The target is the BMC domain of PduT, a shell protein of a bacterial microcompartment in Citrobacter freundii.

Target sequence: AIGILELTSIAKGMEAGDAMLKSANVNLLVSKTICPGKFLLMLGGDVGAVQQAIATGTSLAGDMLVDSLVLPNIHASVLPAIS

The binder is an antibody Fv, starting from: VH: EVQLVQSGAEVKKPGSSVKVSCKASGYDYDLLIIHWVRQAPGQGLEWIGEIFPFLGAINYNQKFKDRATLTVDKSTSTAYMELSSLRSEDTAVYYCARMPLLYSPNGQKGIWGQGTLVTVSS VL: DIQMTQSPSSVSASVGDRVTITCKASQGVLNFLAWYQQKPGKSPKLLIYAAGNLQSGVPSRFSDSGSGTDFTLTISSLQPEDFATYFCQQYYSLPNTFGGGTKVEIK

Folding the sequences together gives this model.
Amino acid sequence: AIGILELTSIAKGMEAGDAMLKSANVNLLVSKTICPGKFLLMLGGDVGAVQQAIATGTSLAGDMLVDSLVLPNIHASVLPAIS
Amino acid sequence: EVQLVQSGAEVKKPGSSVKVSCKASGYDYDLLIIHWVRQAPGQGLEWIGEIFPFLGAINYNQKFKDRATLTVDKSTSTAYMELSSLRSEDTAVYYCARMPLLYSPNGQKGIWGQGTLVTVSS
Amino acid sequence: DIQMTQSPSSVSASVGDRVTITCKASQGVLNFLAWYQQKPGKSPKLLIYAAGNLQSGVPSRFSDSGSGTDFTLTISSLQPEDFATYFCQQYYSLPNTFGGGTKVEIK
Repeated sequence: AIGILELTSIAKGMEAGDAMLKSANVNLLVSKTICPGKFLLMLGGDVGAVQQAIATGTSLAGDMLVDSLVLPNIHASVLPAIS
Repeated sequence: EVQLVQSGAEVKKPGSSVKVSCKASGYDYDLLIIHWVRQAPGQGLEWIGEIFPFLGAINYNQKFKDRATLTVDKSTSTAYMELSSLRSEDTAVYYCARMPLLYSPNGQKGIWGQGTLVTVSS
Repeated sequence: DIQMTQSPSSVSASVGDRVTITCKASQGVLNFLAWYQQKPGKSPKLLIYAAGNLQSGVPSRFSDSGSGTDFTLTISSLQPEDFATYFCQQYYSLPNTFGGGTKVEIK
């Protein structure tokens, strides 16, 4: 599974990313800015772990959350050239 | 807000191909997963596939894998679905859509294009 | 493929009635389930996503319940604008699949 979190704050995004990695057995795949004022986090792992991490990150993002999603049917191993 | 605007209706002969366009307009966000779904007249919805350009990922329903091709032109923000070897049973309204997100408290997901009628007749 | 079985296929109801539509998955889909409304000649409109999450701008008379394999959409007080066909969709496993639809008709 893959989890994605998009925020309007770089600082909040870094805080959320750290908390998500500490709260569940997930791998960080992407952590970067994607346009002025937006920050992207992408995580891989088992569906349950990714759901837990995304729930944690969503709670921390608060008003700064743009979107979060879980893709249960995509495995990180099938993605080309991540990193 | 993303708006999805599709190309116009088409009439095709059996054995030919069709290419439907789906332009993402307006500013929303950088992560756009485009799904393609069709609906035959008076019938339910059938998922064709999805394209996620940010990850370079394309997934097809196995039913369509040999006949459907999904592409994106990033410079025009336009997704395309091409279906080849058309048959009369391919007559349907074809939609591009952004499918729902699991955790989106703002609820800005599930936007569908207006649909493109493709009629396959001899 | 996960098959989505919707029932009933149609229902005839009056304004103000409580309408219940069921959707059963052939395998567990966790909470990766959505409900759509479709009016004739229009695109589907998302009502509920991730089982239990009401889409912004959707009236509170729409709700759902269930998880895993058995899901229910409820319209607590049917309004004239609610006559339409309703679909469930699972997006847990590829290919994504939809229920056969339930047509809600106003008496």

The site centers on a target strand running from V66 to L71, which offers acidic D67, backbone hydrogen-bonding groups and the hydrophobic run L69, V70 and L71. Around it lie a helix bearing V47, Q51 and I54, a loop with P72, N73 and I74, and further strands carrying I4, E6, K38 and L40.

Residues are numbered sequentially along each chain, not by an antibody scheme. All structures and binding effects here are computed, and none has been measured.

## Trial 1: Three loops at once

When heavy-chain D30M and light-chain F32I and S93L are introduced into the starting design, predicted binding declines slightly. Light-chain F32 in CDR-L1 lies against target V47, Q51, V70 and P72, whereas isoleucine only grazes Q51. The pose shifts, and light-chain N31 loses its hydrogen bond to target Q51.

Heavy-chain M30 removes a negative charge near target E6 but finds no steady partner, and light-chain L93 only brushes target P72 and N73. Losing the broad aromatic ring is a plausible cost, though it is not tested alone. The starting design remains the running best.

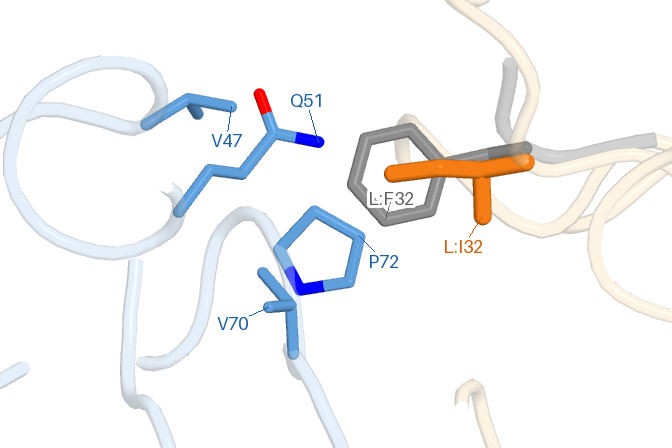
Light-chain F32I beside target V47, Q51, V70 and P72, with the old side chain gray, the new one orange and target residues blue. These views use one predicted model apiece and draw its polar contacts as dashes; the discussion ignores those that don't recur across predictions.

## Trial 2: Heavy-chain position 108

The thing to know about heavy-chain Q108Y is that it weakens the modelled interaction here, so it is not kept. Neither side chain at this CDR-H3 position touches the target steadily. Elsewhere, heavy-chain Y29 gains contacts with target E6 and D67, while heavy-chain D30 and F54 lose target I34 and L40, respectively. The effect looks indirect, and the contacts do not clearly explain it.

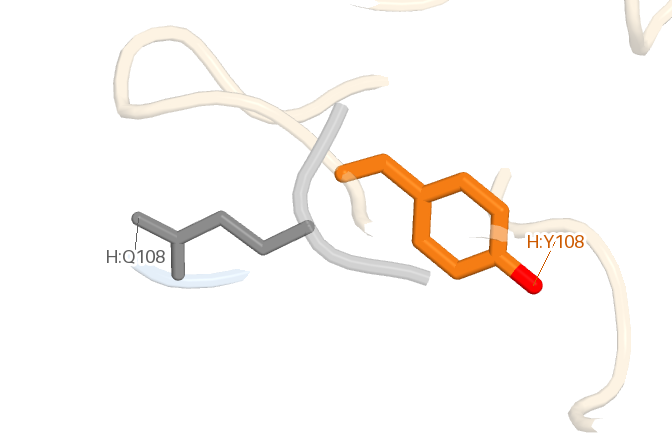
Heavy-chain Q108Y, with no target residue close enough to draw.

## Trial 3: Heavy-chain position 102

Versus the running best, the heavy-chain L102W variant is predicted to bind about equally well. Leucine in this CDR-H3 position only skims target S68, L69 and V70, while the larger tryptophan settles against Q51, L69 and V70. The extra contact brings no clear benefit in this setting, and the running best is unchanged.

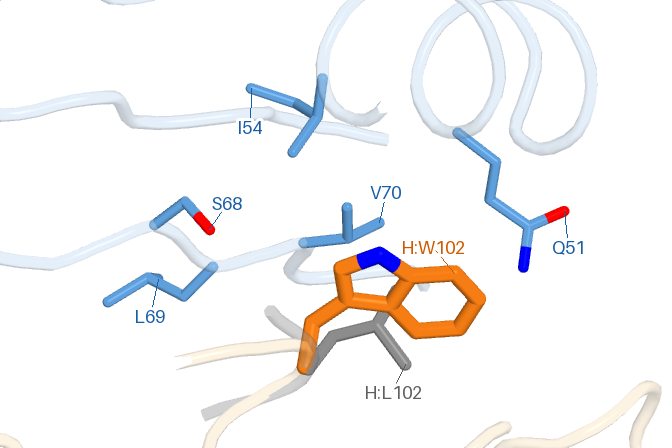
Heavy-chain L102W with target Q51, I54, S68, L69 and V70.

## Trial 4: Around target D67 and N73

When heavy-chain N59L and S104R and light-chain L94T go into the running best, predicted binding holds steady. Heavy-chain R104 replaces serine's hydrogen bond to target D67 with a salt bridge, and heavy-chain L59 rests on target N73 and I74. Light-chain T94 hydrogen-bonds to N73, where leucine simply packed.

Meanwhile, heavy-chain Y103 loses its backbone pairing with target S68, so gains and losses may cancel. None of the three is carried forward.

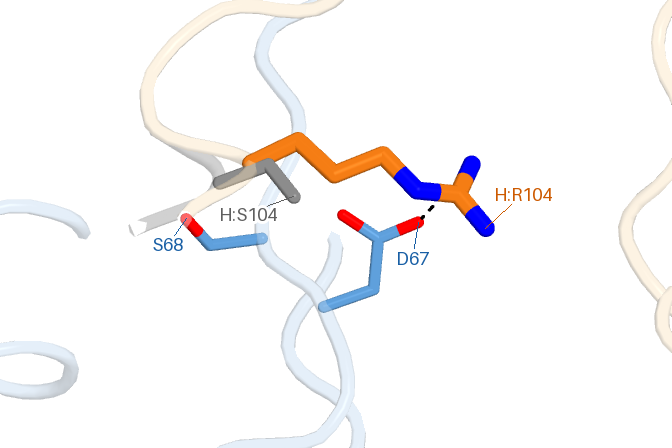
Heavy-chain S104R with target D67 and S68.

## Trial 5: Polar residues in the heavy chain

Heavy-chain D30T, L101H and Y103R together leave the computed interaction about where it was. In CDR-H3, H101 hydrogen-bonds to target D67 and stays against L69. Heavy-chain R103 leans on target L65 instead of V70 but keeps the backbone pairing with S68, a bond that needs no particular side chain.

Heavy-chain T30 removes the like charge near target E6, but heavy-chain R98 loses its salt bridge to target D67. This looks like another even trade, and the running best stays.

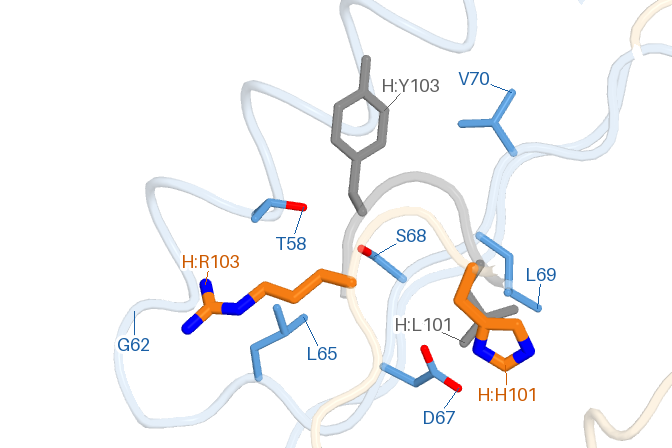
Heavy-chain Y103R and L101H with target residues including L65, D67, S68, L69 and V70.

## Trial 6: Two aromatics in CDR-H3

Versus the running best, the heavy-chain L101Y and L102W variant is expected to be about as good a binder. Tyrosine leaves the leucine's place on target D67 and L69 to lie on L71 and P72, pairing its backbone with V70. Tryptophan takes over D67 and L69. Its partners differ from those in trial 3, which suggests that neighboring residues influence how this loop sits. The pair is not adopted.

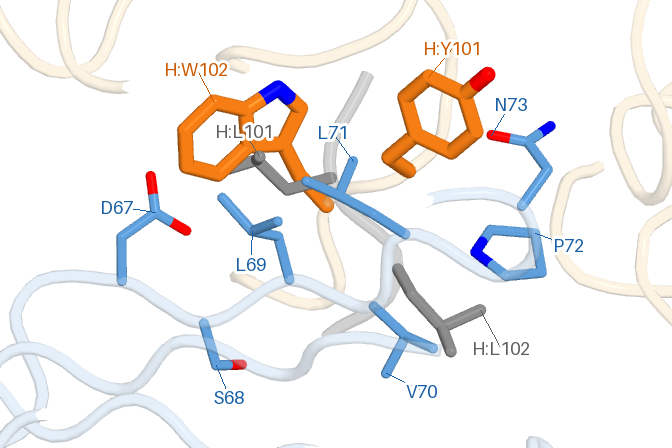
Heavy-chain L101Y and L102W along target residues D67 to N73.

## Trial 7: Changes of size and shape

When heavy-chain I33L and G56F and light-chain Y92A are introduced, predicted binding is about the same, although the pose shifts. Heavy-chain L33 keeps target L71 and adds I74, while heavy-chain F56 hardly reaches target S77. Light-chain A92 gives up the ring that lay on target P72 and makes a backbone hydrogen bond to N73. The interface seems to absorb these mutations by rearranging, and none is kept.

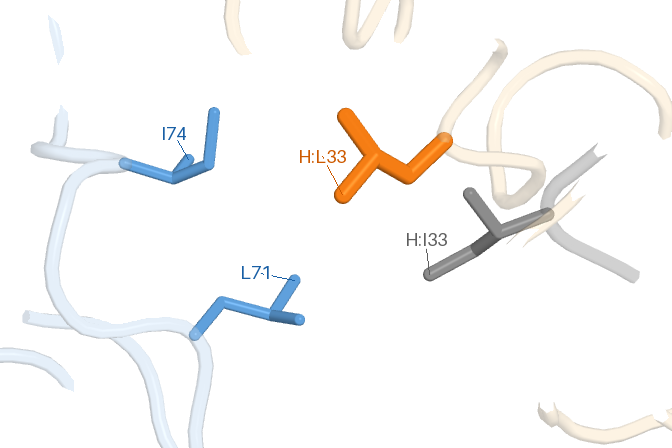
Heavy-chain I33L with target L71 and I74.

## Trial 8: The first CDR of each chain

The thing to know about heavy-chain Y29K with light-chain F32T is that the pair greatly weakens the predicted interaction. The binder can no longer be placed reliably, so there are no new contacts to interpret. Heavy-chain Y29 has no steady target contact in the running best, whereas light-chain F32 spans the target's helix, strand and loop. That makes the small, polar threonine the likelier cause, though the lysine may contribute. Both are dropped.

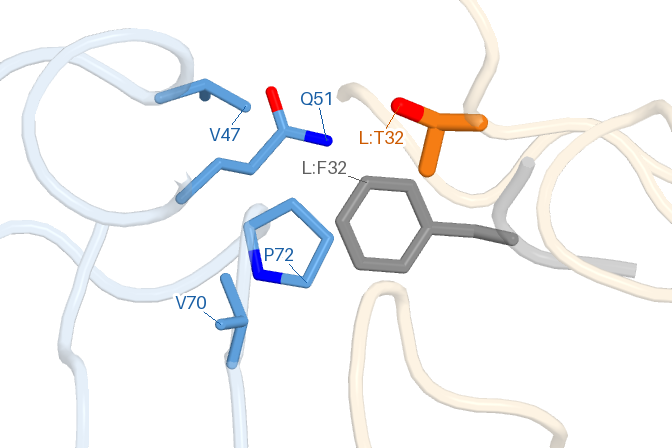
Light-chain F32T with target V47, Q51, V70 and P72.

## Trial 9: Heavy-chain positions 30 and 103

Versus the running best, the heavy-chain D30T and Y103G variant is modelled as a comparable binder. Glycine gives up tyrosine's packing on target V70 but retains a backbone hydrogen bond to S68, and neighboring heavy-chain L102 now pairs its backbone with target V70. Added flexibility may let the loop make up for the missing ring.

Heavy-chain T30 only grazes target E6, and the salt bridge from heavy-chain R98 to target D67 is lost. The running best stands.

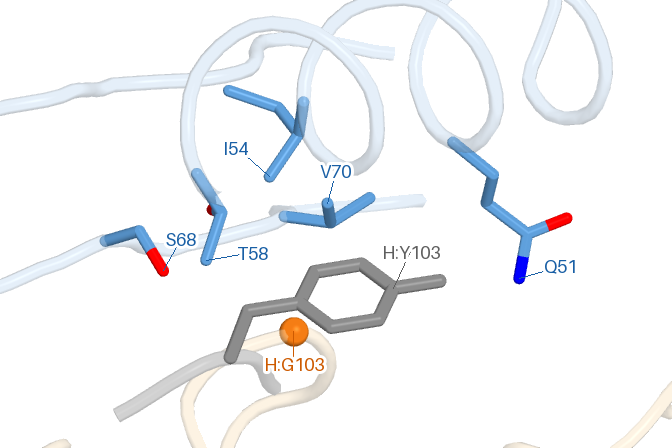
Heavy-chain Y103G with target Q51, I54, T58, S68 and V70.

## Trial 10: Heavy-chain positions 32 and 101

When heavy-chain L32N and L101Y are introduced into the running best, predicted binding improves, and both are carried forward. Heavy-chain position 101 moves from target D67 and L69 onto L71, a reasonable hydrophobic partner for an aromatic ring. Heavy-chain position 32 has no steady target contact before or after.

The tyrosine cannot take the credit alone, since it brought no gain alongside L102W in trial 6 and the asparagine could affect the shape of CDR-H1. Some contacts also disappear, including the salt bridge from heavy-chain R98 to target D67, so the explanation is incomplete.

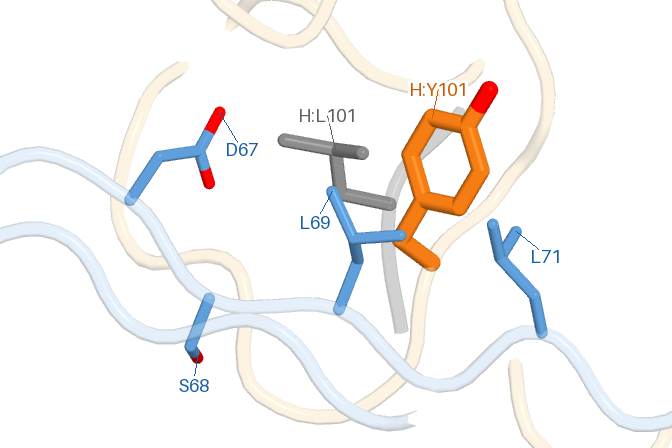
Heavy-chain L101Y with target D67, S68, L69 and L71.

## Trial 11: CDR-H2 and CDR-H3

Heavy-chain A57L, L102W and Y103G together slightly strengthen the computed interaction, and all three join the running best. In CDR-H2, L57 reaches target I74, where alanine had no steady contact. In CDR-H3, W102 turns a glancing contact into packing against target Q51, I54, A55 and V70, plus backbone pairing with V70.

Heavy-chain G103 and S104 both make backbone hydrogen bonds to target S68, although light-chain F32 loses target V70. Glycine may free room for tryptophan near the helix, which the old tyrosine brushed, but the individual contributions are not separated.

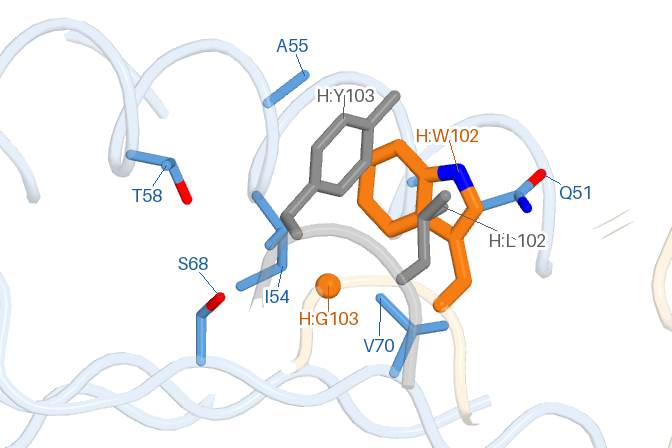
Heavy-chain L102W and Y103G with target Q51, I54, A55, T58, S68 and V70.

## Trial 12: Heavy-chain position 108 again

Versus the running best, the heavy-chain Q108Y variant is predicted to be a slightly stronger binder, and it is kept. In this background the glutamine hydrogen-bonds to target D67. Tyrosine makes no steady target contact, but heavy-chain K109 now forms a salt bridge with D67, and light-chain F32 regains target V70.

The same mutation hurt in trial 2. It probably acts through the arrangement of the surrounding loop, here perhaps by leaving target D67 available to the lysine.

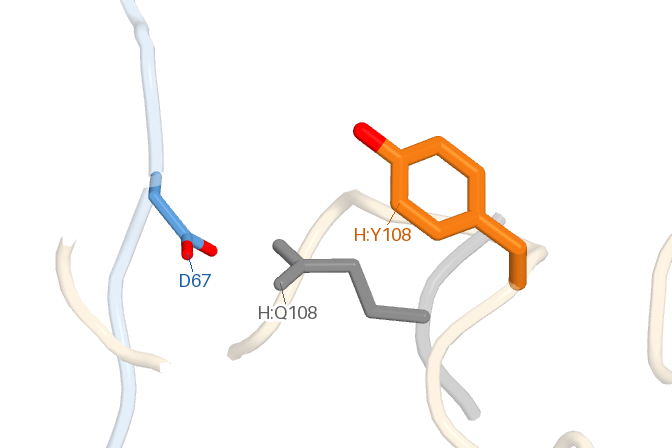
Heavy-chain Q108Y with target D67.

## Trial 13: Three aromatic positions

When heavy-chain F54V and W102F and light-chain F32R are introduced, predicted binding falls sharply, and no trustworthy pose emerges. In the running best, heavy-chain F54 covers target L40, heavy-chain W102 covers target Q51, I54 and V70, and light-chain F32 occupies the patch around target V47 and P72. Shrinking two side chains while putting a charge on a largely nonpolar patch could disrupt all three contacts. The blame cannot be divided, and the set is discarded.

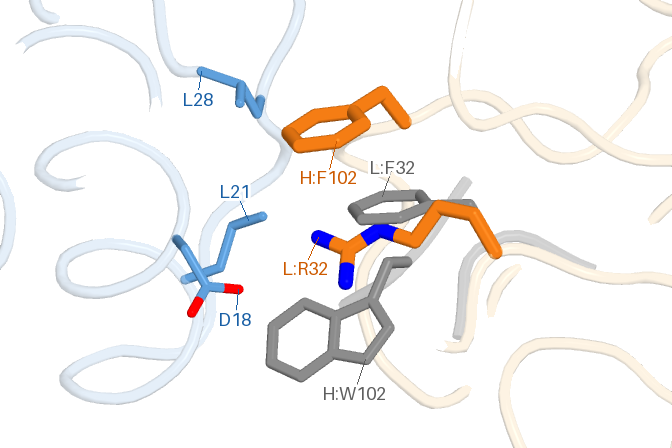
Heavy-chain W102F and light-chain F32R, with the old binder laid onto the new pose and target D18, L21 and L28 drawn.

## Trial 14: Two amides in the light chain

The thing to know about light-chain F32N and L94Q is that together they severely weaken the modelled interaction. Polar amides replace the ring on target V47, Q51, V70 and P72 and the leucine against target N73, and the pose is again too uncertain to read. Light-chain position 94 accepted polar threonine in trial 4, so suspicion falls mainly on the loss of phenylalanine. Neither mutation is kept.

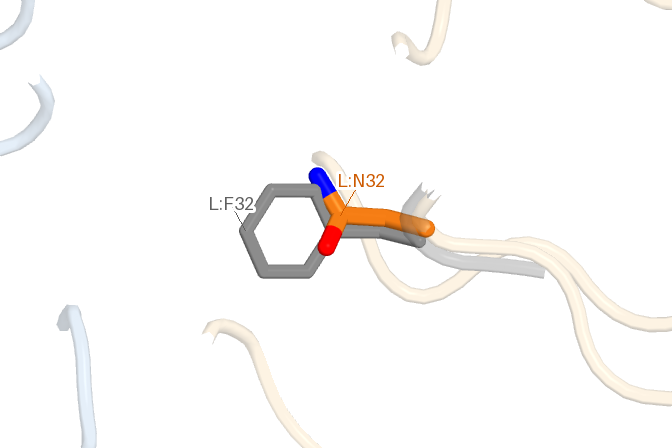
Light-chain F32N, with the old binder laid onto the new pose and no target residue near enough to draw.

## Trial 15: Position 31 in both chains

Versus the running best, the variant with heavy-chain L31K and light-chain N31Q is predicted to be a far weaker binder, and it is set aside. Heavy-chain L31 sits on target I4, D67 and L69, while lysine instead forms a salt bridge with E6 and lies against I34. Neighboring heavy-chain D30 loses its own salt bridge to target K38.

On the light chain, the longer glutamine loses asparagine's hydrogen bond to target Q51. Either mutation could be responsible, and the new charge pairing apparently does not cover the losses.

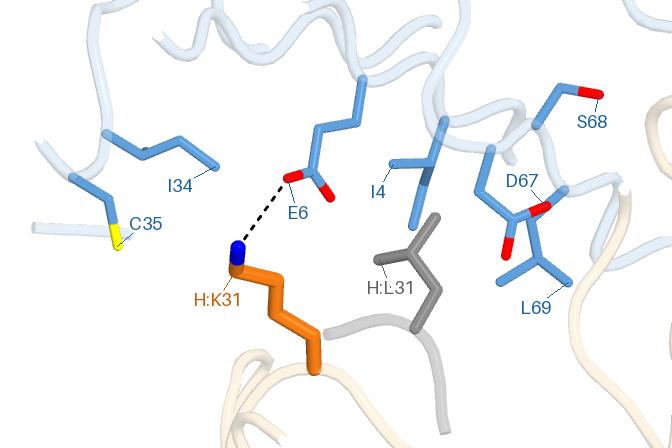
Heavy-chain L31K with target residues including I4, E6, I34, D67 and L69.

## The overall best and what the target favors

The overall best is the design from trial 12, carrying heavy-chain L32N, A57L, L101Y, L102W, Y103G and Q108Y with an unchanged light chain. It is predicted to bind far better than the start, with moderate confidence in the modelled interface.

Final sequences: VH: EVQLVQSGAEVKKPGSSVKVSCKASGYDYDLNIIHWVRQAPGQGLEWIGEIFPFLGLINYNQKFKDRATLTVDKSTSTAYMELSSLRSEDTAVYYCARMPYWGSPNGYKGIWGQGTLVTVSS VL: DIQMTQSPSSVSASVGDRVTITCKASQGVLNFLAWYQQKPGKSPKLLIYAAGNLQSGVPSRFSDSGSGTDFTLTISSLQPEDFATYFCQQYYSLPNTFGGGTKVEIK

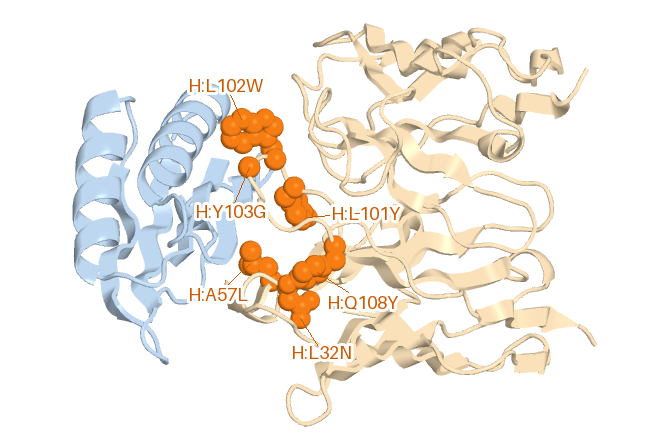
The whole final complex, with the target pale blue, the binder pale orange and side chains that differ from the start as orange spheres.

The predictions favor a CDR-H3 that pairs its backbone with target S68 and V70 and places aromatics nearby: heavy-chain Y101 on target L71, and heavy-chain W102 on target Q51, I54 and V70, followed by glycine. Target D67 takes hydrogen-bond donors and a positive charge, supplied by heavy-chain S104, N106 and K109. Hydrophobic heavy-chain L31, F52, F54, L55 and L57 cover the surface that includes target I4, L40, M42, L69 and I74.

On the light chain, the predictions favor phenylalanine at position 32, beside an N31 that hydrogen-bonds to target Q51. Every variant with a polar or charged residue at light-chain position 32 fares far worse, though each also carries other mutations. The modelling argues against trading hydrophobic packing for polar groups, against assuming that an extra salt bridge will help, and against expecting a mutation to behave the same once its neighbors change.